# Side-chain swaps in a nanobody designed against TraK

The target is protein TraK from Halomonadaceae.

Target sequence: MNYSELIEGLKREDEEKAKTYGRYAFLKFRDEIKEALDNGYSAIAIWEHLSESGDMPVKYNQFTVYIRKFITKKL

Starting nanobody, numbered sequentially along its chain: QVQLQESGGGTVQPGGSLKLSCSAAPEDTPRIYSMGWFRQAPGQEREFVAGISRVLRIAYYADSVKGRFTISRDNAMNAVYLQMNSVKAEDTAVYYCAANTEPRSVRRESSYDYWGQGTQVTVSS

Computed backbone of the complex, before any changes:
């Protein structure tokens, strides 16, 4: 029981770090992503370029969630 | 900290071609994200011409130059080039190379912290 709670706590901590890192990576590039979208580039193409360079360590679905949250819903 | 060196300006006939070059000095050069070209004609505000992002590798053009100018970038050399074809009298301006070290909008003048001294392009008969 104590070890199970410890493992779950460590999993939550890892998830929070990954979520925080992914959010910061997205916000770092937010203005370039918005500009690319406004100029007709697809979200998938933008994500592929950023992932290839190692600058977007998030899965595509999460990337689209960030677009809705930080670009289309206005900060 | 980033020093940009422009070259290739000069006089060209309408309908002609000219290639501009800009490079960052290799010493103490931080990671450059975007590089671009702006221009300023006498009595006009400086305007975006073309720019390119290192990471997205997306080229952007002002509508007035689309289809005539081509920007390219050599990331290993921290260099950017502007091929100007089918030039018009309206292209006469001082052309400035610009760079930033954070990923910001490529089209926006305020995105760029480092600027070259400018190179004159004159389109005349």
């Amino acid at each position: 029981m104590n070890y199970s709670e410890l493992i779950e706590g460590l999993k939550r901590e890892d998830e929070e770090k990954a979520k925080t890192y992914g959010r910061y990576a997205f916000l770092k590039f937010r203005d370039e992503i918005k500009e690319a979208l406004d100029n007709g580039y697809s979200a998938i193409a933008i994500w592929e370029h950023l992932s290839e360079s190692g600058d977007m360590p998030v899965k595509y679905n999460q990337f689209t969630v960030y677009i809705r949250k930080f670009i289309t819903k206005k900060l | 900290q980033v020093q940009l060196q422009e070259s290739g300006g000069g006089t060209v006939q309408p309908g002609g071609s000219l290639k501009l070059s800009c490079s960052a000095a290799p010493e103490d050069t931080p990671r450059i994200y975007s590089m671009g070209w702006f221009r300023q004609a006498p009595g006009q505000e400086r305007e975006f011409v073309a720019g390119i992002s290192r990471v997205l590798r997306i080229a952007y053009y002002a509508d007035s130059v689309k289809g005539r100018f081509t920007i390219s970038r050599d990331n290993a050399m921290n260099a950017v080039y502007l091929q100007m074809n089918s030039v018009k009298a309206e292209d006469t301006a001082v052309y400035y190379c610009a760079a930033n070290t954070e990923p910001r909008s490529v089209r926006r003048e305020s995105s760029y912290d480092y600027w070259g001294q400018g190179t004159q392009v004159t389109v005349s008969s």

All structures and binding outcomes here are computed predictions, untested by experiment.

## Round 1: Y60D

Here is the call for Y60D: predicted binding is sharply down from the starting design, our first incumbent. In the binder's CDR2, Y60 rests against target E35 and N39 and hydrogen-bonds to the backbone of A36. With aspartate, no reliable complex emerges, plausibly because the swap removes the ring and brings negative charge near E35. The incumbent stays.

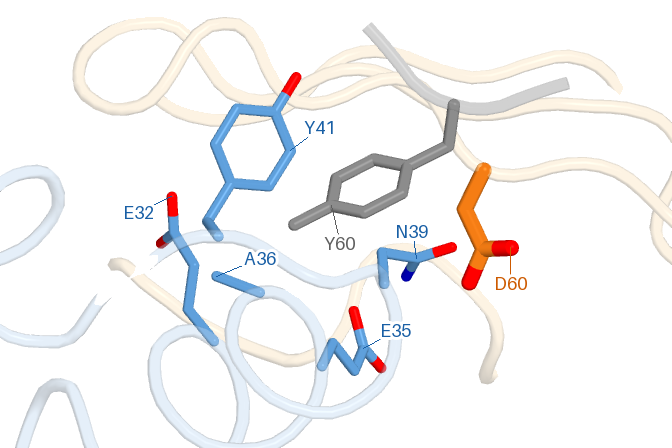
Y60D near target E35, A36 and N39, with the old side chain gray, the new one orange and target residues blue. Here and below, any dashes link polar atoms that lie close in one sampled model; the text goes by what most predictions agree on, which may be fewer bonds.

## Round 2: R31T/L56T/P103A

In our computational screen, R31T/L56T/P103A is predicted to weaken binding greatly. R31 in CDR1 forms a salt bridge with target D55, L56 in CDR2 lies against target E32 and L50, and P103 in CDR3 meets target K28, F29 and E32. The smaller replacements may fall short of these partners, but the variant cannot be placed dependably, and no single swap can be blamed. It is discarded.

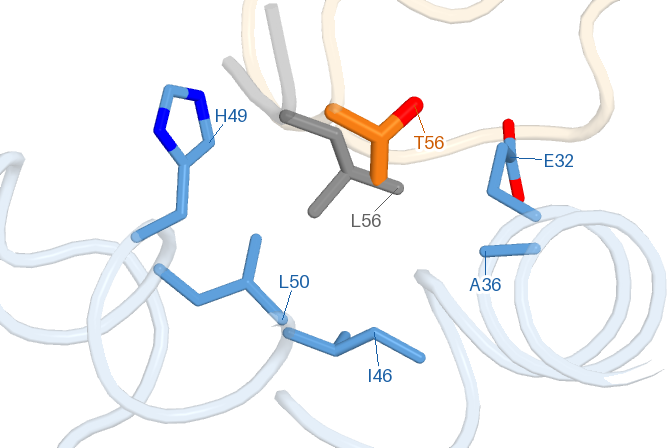
L56T among target E32, I46 and L50.

## Round 3: I58L

Carrying I58L, the nanobody is probably a weaker binder than the incumbent. Either side chain at this CDR2 position touches target Y41. With leucine, the backbone of binder A59 gains a hydrogen bond to Y41, while binder Y60 loses its bond to target A36. Different branching may shift the loop into a poorer fit, so isoleucine stays.

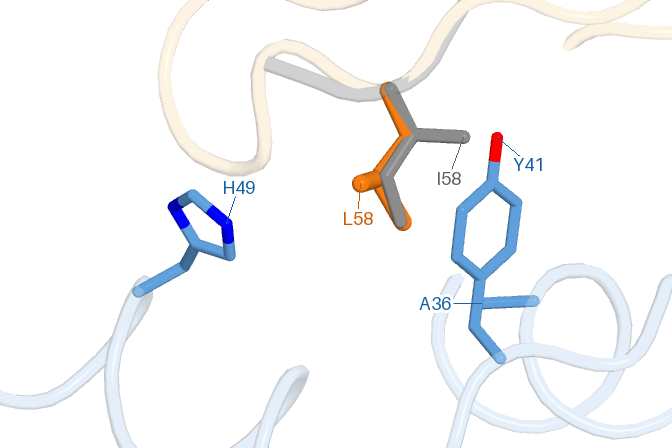
I58L beside target A36, Y41 and H49.

## Round 4: R104K/S105T

All told, the R104K/S105T variant is predicted to bind the target more strongly. Both CDR3 residues originally only graze the acidic patch around target D31 and E32. K104 remains peripheral, but T105 settles against target E35. Threonine's extra methyl group may improve the fit, although neither swap is tested alone. This variant becomes the incumbent.

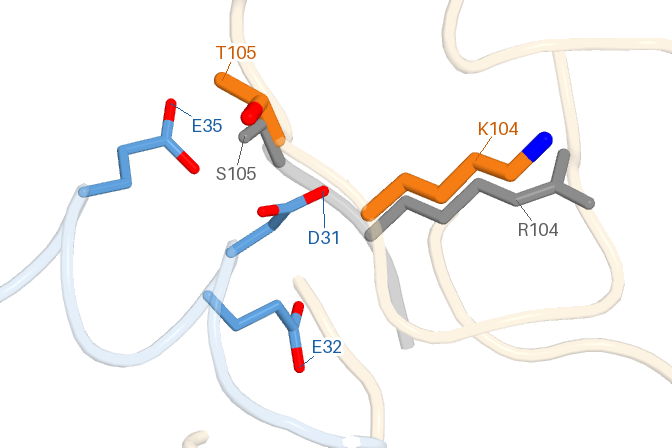
R104K/S105T beside target D31, E32 and E35.

## Round 5: S53K

For S53K, the call is a steep fall in predicted binding. S53 in CDR2 hydrogen-bonds to target E32. Lysine would complement that charge, yet it yields no convincing complex, suggesting that the site lacks room for a long side chain. Serine is retained.

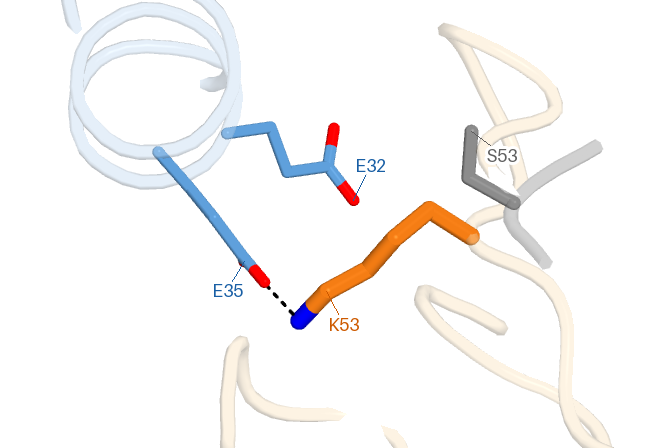
S53K near target E32 and E35.

## Round 6: V55W/L56E/T105H

Our screen predicts that V55W/L56E/T105H weakens binding severely. In CDR2, V55 touches target F29 and L50, and L56 touches target E32 and L50; in CDR3, T105 meets target E35. The variant has no well-defined binding mode. Larger rings may crowd the interface, and glutamate may repel E32, but these effects cannot be separated. The incumbent stands.

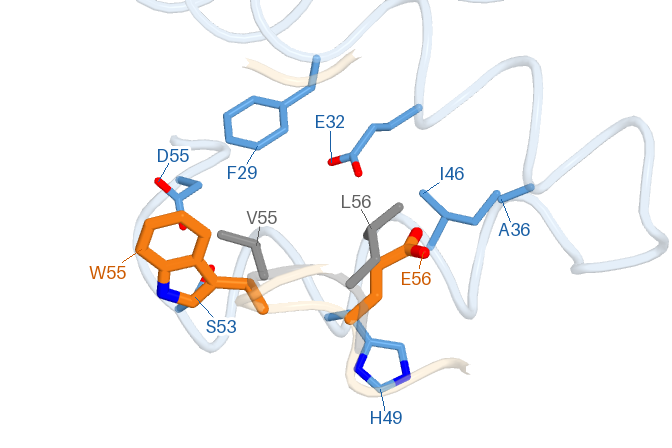
V55W/L56E laid onto the earlier design's pose, near target F29, E32 and I46.

## Round 7: S53T

With S53T, the nanobody is expected to be a far weaker binder than the incumbent. Threonine keeps a hydroxyl like the one serine offers target E32, yet the complex becomes uncertain. Together with the lysine result, this suggests a space too tight for even an added methyl group. S53 stays.

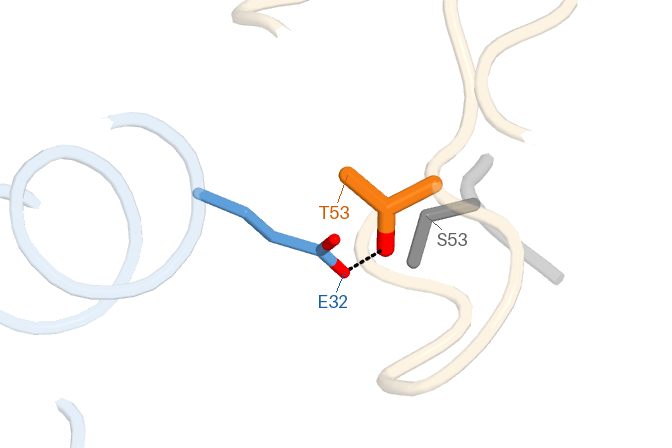
S53T beside target E32.

## Round 8: P30V

Overall, the P30V variant is modelled as binding more strongly. Neither residue at this CDR1 position makes lasting contact with the target. Elsewhere, binder L56 gains contact with target I46, binder R57 leans on target H49, and the starting salt bridge from binder R31 to target D55 reappears. Removing proline's backbone constraint may let the loops seat better. The variant is the new incumbent.

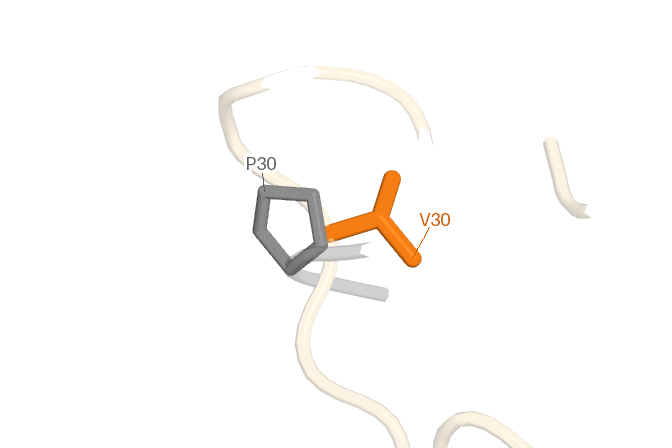
P30V, with no target residue close enough to draw.

## Round 9: R57D/V106R

Here is the call for R57D/V106R: computed binding is far down. R57 in CDR2 lies against target H49 and pairs with E52, while the backbone of V106 in CDR3 hydrogen-bonds to target E35. The variant finds no trustworthy placement. Charge reversal beside E52 is a plausible cause, though arginine's bulk at 106 could also matter. Neither swap is kept.

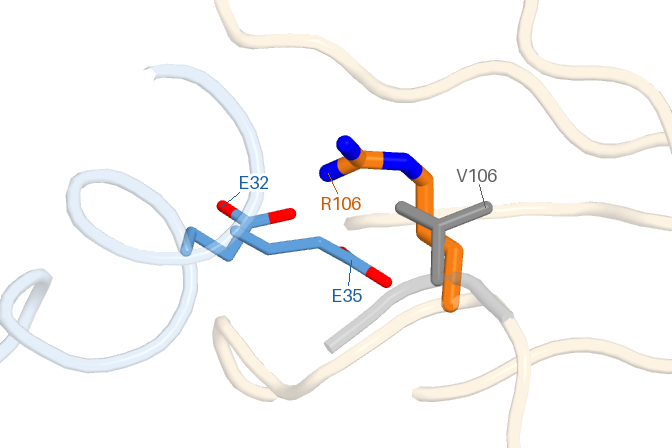
V106R laid onto the earlier design's pose, near target E32 and E35.

## Round 10: Y33A/L56H/K104Y

In the screen, Y33A/L56H/K104Y is predicted to weaken binding greatly. Y33 in CDR1 hydrogen-bonds to target K28 and lies across K28 and F29. Binder L56 nestles among target E32, I46 and L50, while binder K104 only brushes E32. Losing the ring at 33 and adding polarity at 56 could each hurt, but the variant's geometry is too uncertain to tell. The incumbent holds.

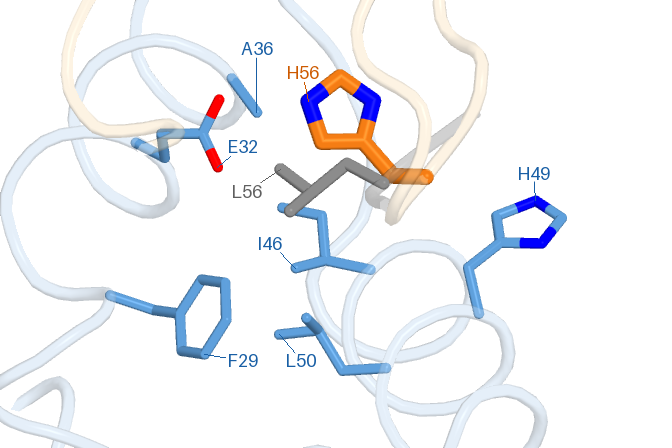
L56H laid onto the earlier design's pose, among target E32, I46 and L50.

## Round 11: Y33F/I58F/T105E

Carrying Y33F/I58F/T105E, the nanobody is predicted to be much weaker than the incumbent. Binder F33 keeps target F29 but loses K28. Binder F58 reaches beyond target Y41 to A36, A45, I46 and H49. Binder E105, like the threonine before it, touches target D31 and E35, but now puts like charge close to D31.

Elsewhere, binder Y60 gains target Y41 but loses its hydrogen bond to A36, and binder S34 and P103 both let go of target E32. Repulsion or wedging by the larger F58 may outweigh the added contacts. All three swaps are dropped.

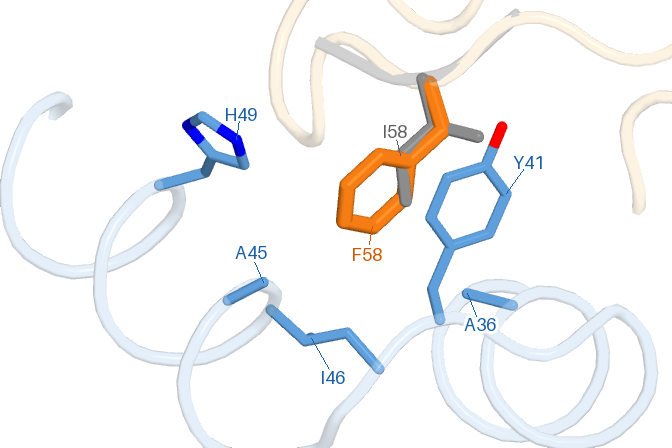
I58F among target A36, Y41, A45, I46 and H49.

## Round 12: D28S/T29S/R107S

All told, the D28S/T29S/R107S variant is expected to bind more strongly. In CDR3, S107 keeps the backbone hydrogen bond to target E35 and replaces arginine's packing there with a side-chain hydrogen bond, while binder T105 loses contact with target D31. CDR1 positions 28 and 29 have no persistent target contact before or after. A short hydroxyl may suit E35 well, but indirect help from CDR1 cannot be excluded. All three swaps enter the incumbent.

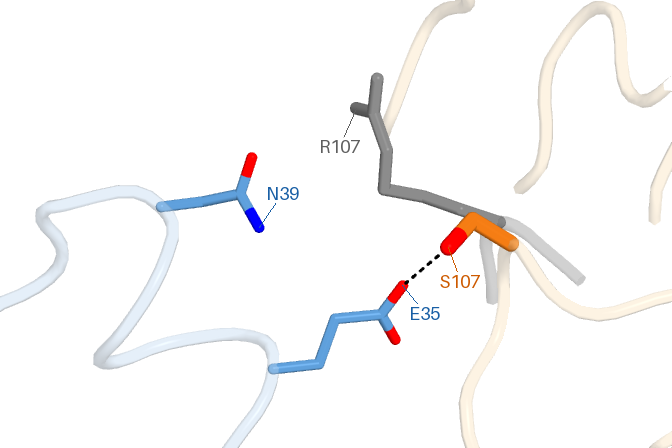
R107S beside target E35 and N39.

## Round 13: V106G

The call for V106G is that predicted binding drops sharply. Binder V106 bonds to target E35 through its backbone, which glycine also has, so that contact alone does not explain why no reliable complex forms. Valine may hold CDR3 in a shape that flexible glycine cannot maintain. V106 remains.

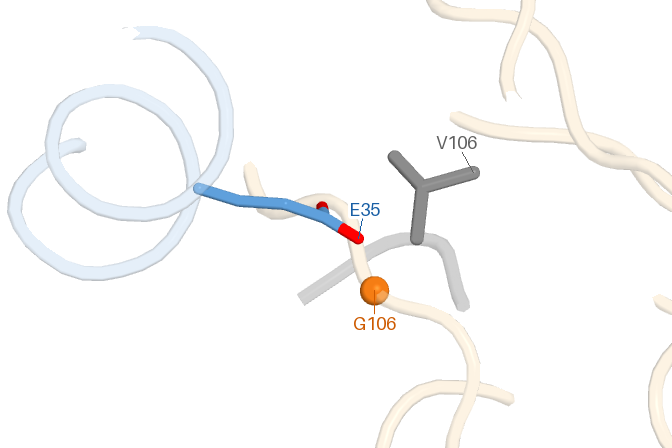
V106G laid onto the earlier design's pose, beside target E35.

## Round 14: R57G/K104F

Our screen predicts much weaker binding for R57G/K104F. Glycine gives up binder R57's salt bridge to target E52, while F104, like lysine, only skims target D31 and E32. Binder Y33 also loses packing against target K28, and binder S34 and P103 disengage from E32. The salt bridge may help seat the whole interface, though its effect is not isolated. The pair is rejected.

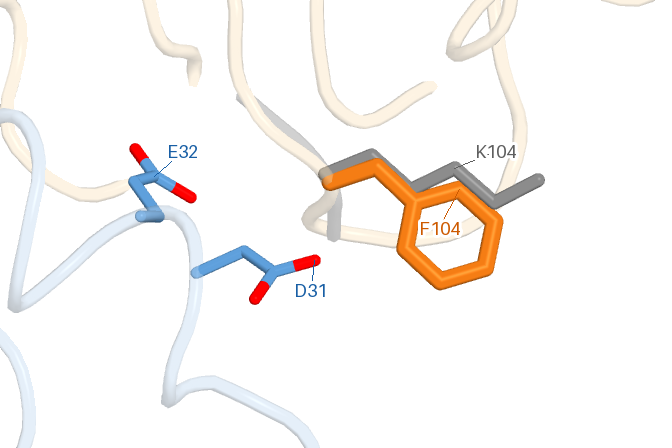
K104F near target D31 and E32.

## Round 15: Y33F

Carrying Y33F alone, the nanobody is expected to bind about as well as the incumbent. Phenylalanine loses the hydrogen bond to target K28 but still covers K28 and F29, so the ring seems to matter more than the hydroxyl. By itself, this swap is therefore unlikely to explain round 11. The incumbent keeps Y33.

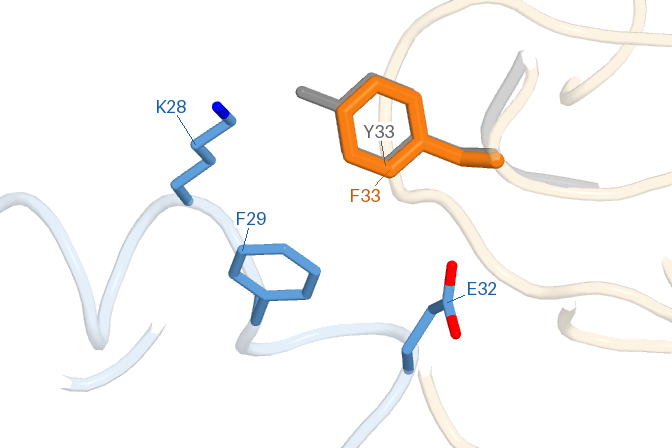
Y33F beside target K28, F29 and E32.

## Round 16: L56F/S107T

Taken together, L56F/S107T gives a variant predicted to bind far more weakly. Binder L56 fits against target E32, I46 and L50, and binder S107 holds target E35 through both backbone and side chain. The swaps preserve chemical character but add bulk, and no clear binding mode survives, perhaps because one or both sites are snug. Neither is adopted.

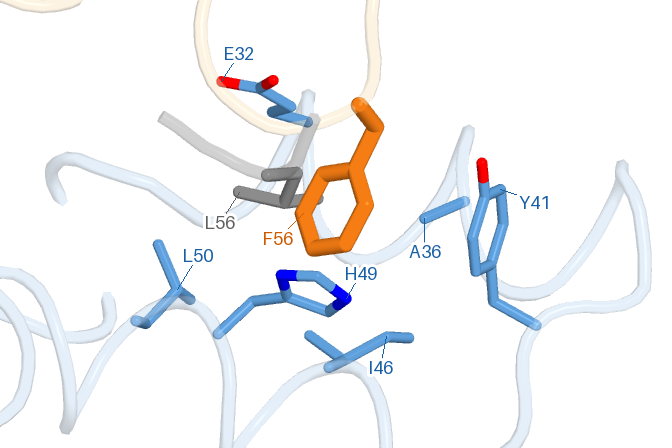
L56F among target E32, I46 and L50.

## Round 17: V55L/Y60H/P103I

Here is the call for V55L/Y60H/P103I: modelled binding is steeply down. In the incumbent, V55 touches target F29, P103 meets target K28, F29 and E32, and Y60 spans target E35, A36 and N39. The variant cannot be positioned reliably. Histidine may not reach the A36 backbone, or the larger aliphatic residues may crowd F29. The incumbent is unchanged.

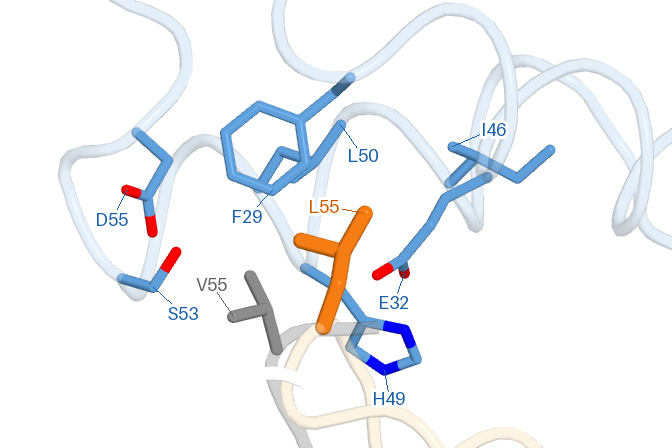
V55L laid onto the earlier design's pose, near target F29, E32 and L50.

## Round 18: V55S/R57H/T105N

In our screen, V55S/R57H/T105N is predicted to weaken binding severely. The original binder residues engage target F29, E52 and E35, respectively, and their replacements give no credible complex. Serine offers F29 less nonpolar surface, and mostly neutral histidine is a poor salt-bridge partner, though each swap's share is unknown. None is carried forward.

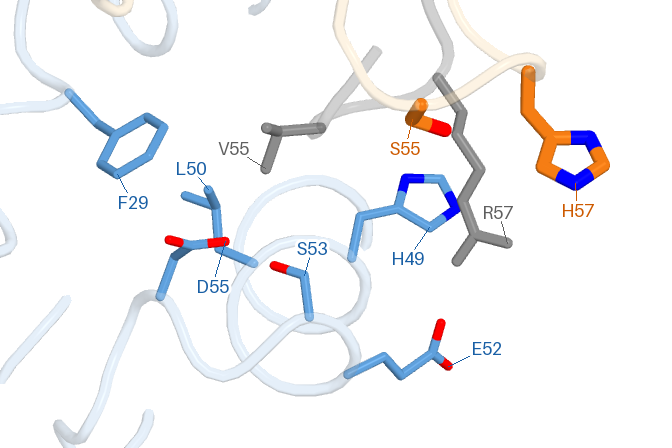
V55S/R57H laid onto the earlier design's pose, near target F29, H49 and E52.

## Round 19: R57H/Y60Q

With R57H/Y60Q, the nanobody is expected to be a far weaker binder than the incumbent. CDR2 gives up both the arginine that pairs with target E52 and the ring that lies along target E35, A36 and N39. Either loss might explain why the bound arrangement becomes uncertain. The incumbent stays.

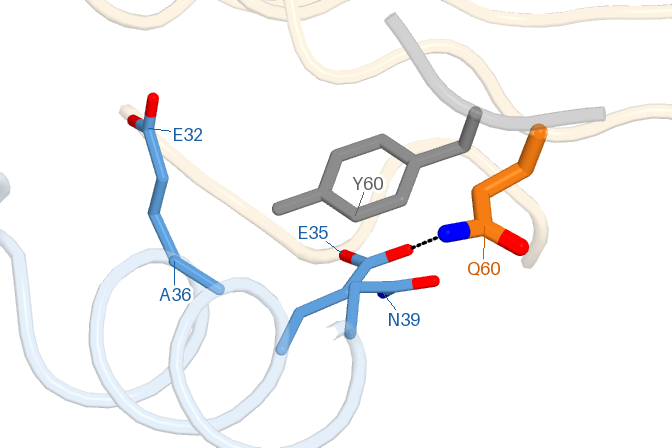
Y60Q near target E35, A36 and N39.

## The combined swaps: D28S/T29S/P30V/R104K/S105T/R107S

The best design is the incumbent from round 12, which includes the swaps of rounds 4 and 8. Its interface is modelled with confidence, and its predicted binding is far better than that of the start.

Final sequence: QVQLQESGGGTVQPGGSLKLSCSAAPESSVRIYSMGWFRQAPGQEREFVAGISRVLRIAYYADSVKGRFTISRDNAMNAVYLQMNSVKAEDTAVYYCAANTEPKTVSRESSYDYWGQGTQVTVSS

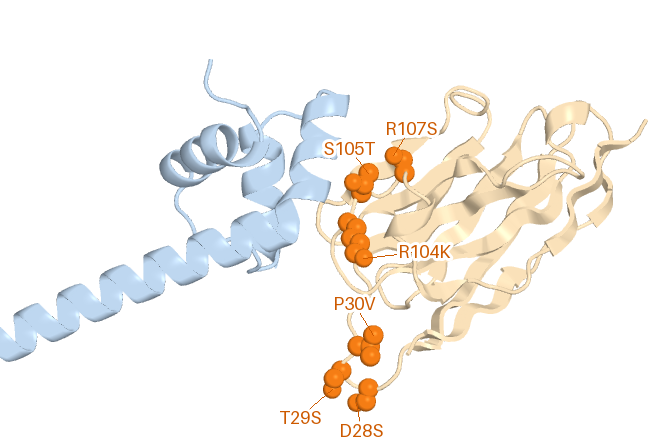
The final complex, with the target pale blue, the binder pale orange and side chains that differ from the start as orange spheres.

## What TraK wants from a binder

At the target's acidic helix, the predictions favor small hydrogen-bonding residues. Binder S34 and S53 engage target E32, while binder T105, S107 and the backbone of V106 gather around target E35. Opposite charge is no guarantee of fit: position 53 accepts neither lysine nor even threonine.

Around these bonds, the models favor closely fitted nonpolar side chains. Target K28 and F29 take binder P103 and an aromatic ring at 33, either tyrosine or phenylalanine. Binder V55 meets target F29, binder L56 meets target I46 and L50, and binder I58 meets target Y41. Binder Y60 adds a ring and a hydrogen bond to the target's A36 backbone, and binder arginines 31 and 57 pair with target D55 and E52. Loop shape appears to count too, with valine preferred to proline at 30 and to glycine at 106.

The predictions argue against acidic residues facing the target's carboxylates, against resizing binder positions 55, 56 and 103, and against giving up R57 or Y60. Most of these cautions come from combined swaps, so they are less certain than the single-swap evidence for keeping S53, I58, Y60 and V106.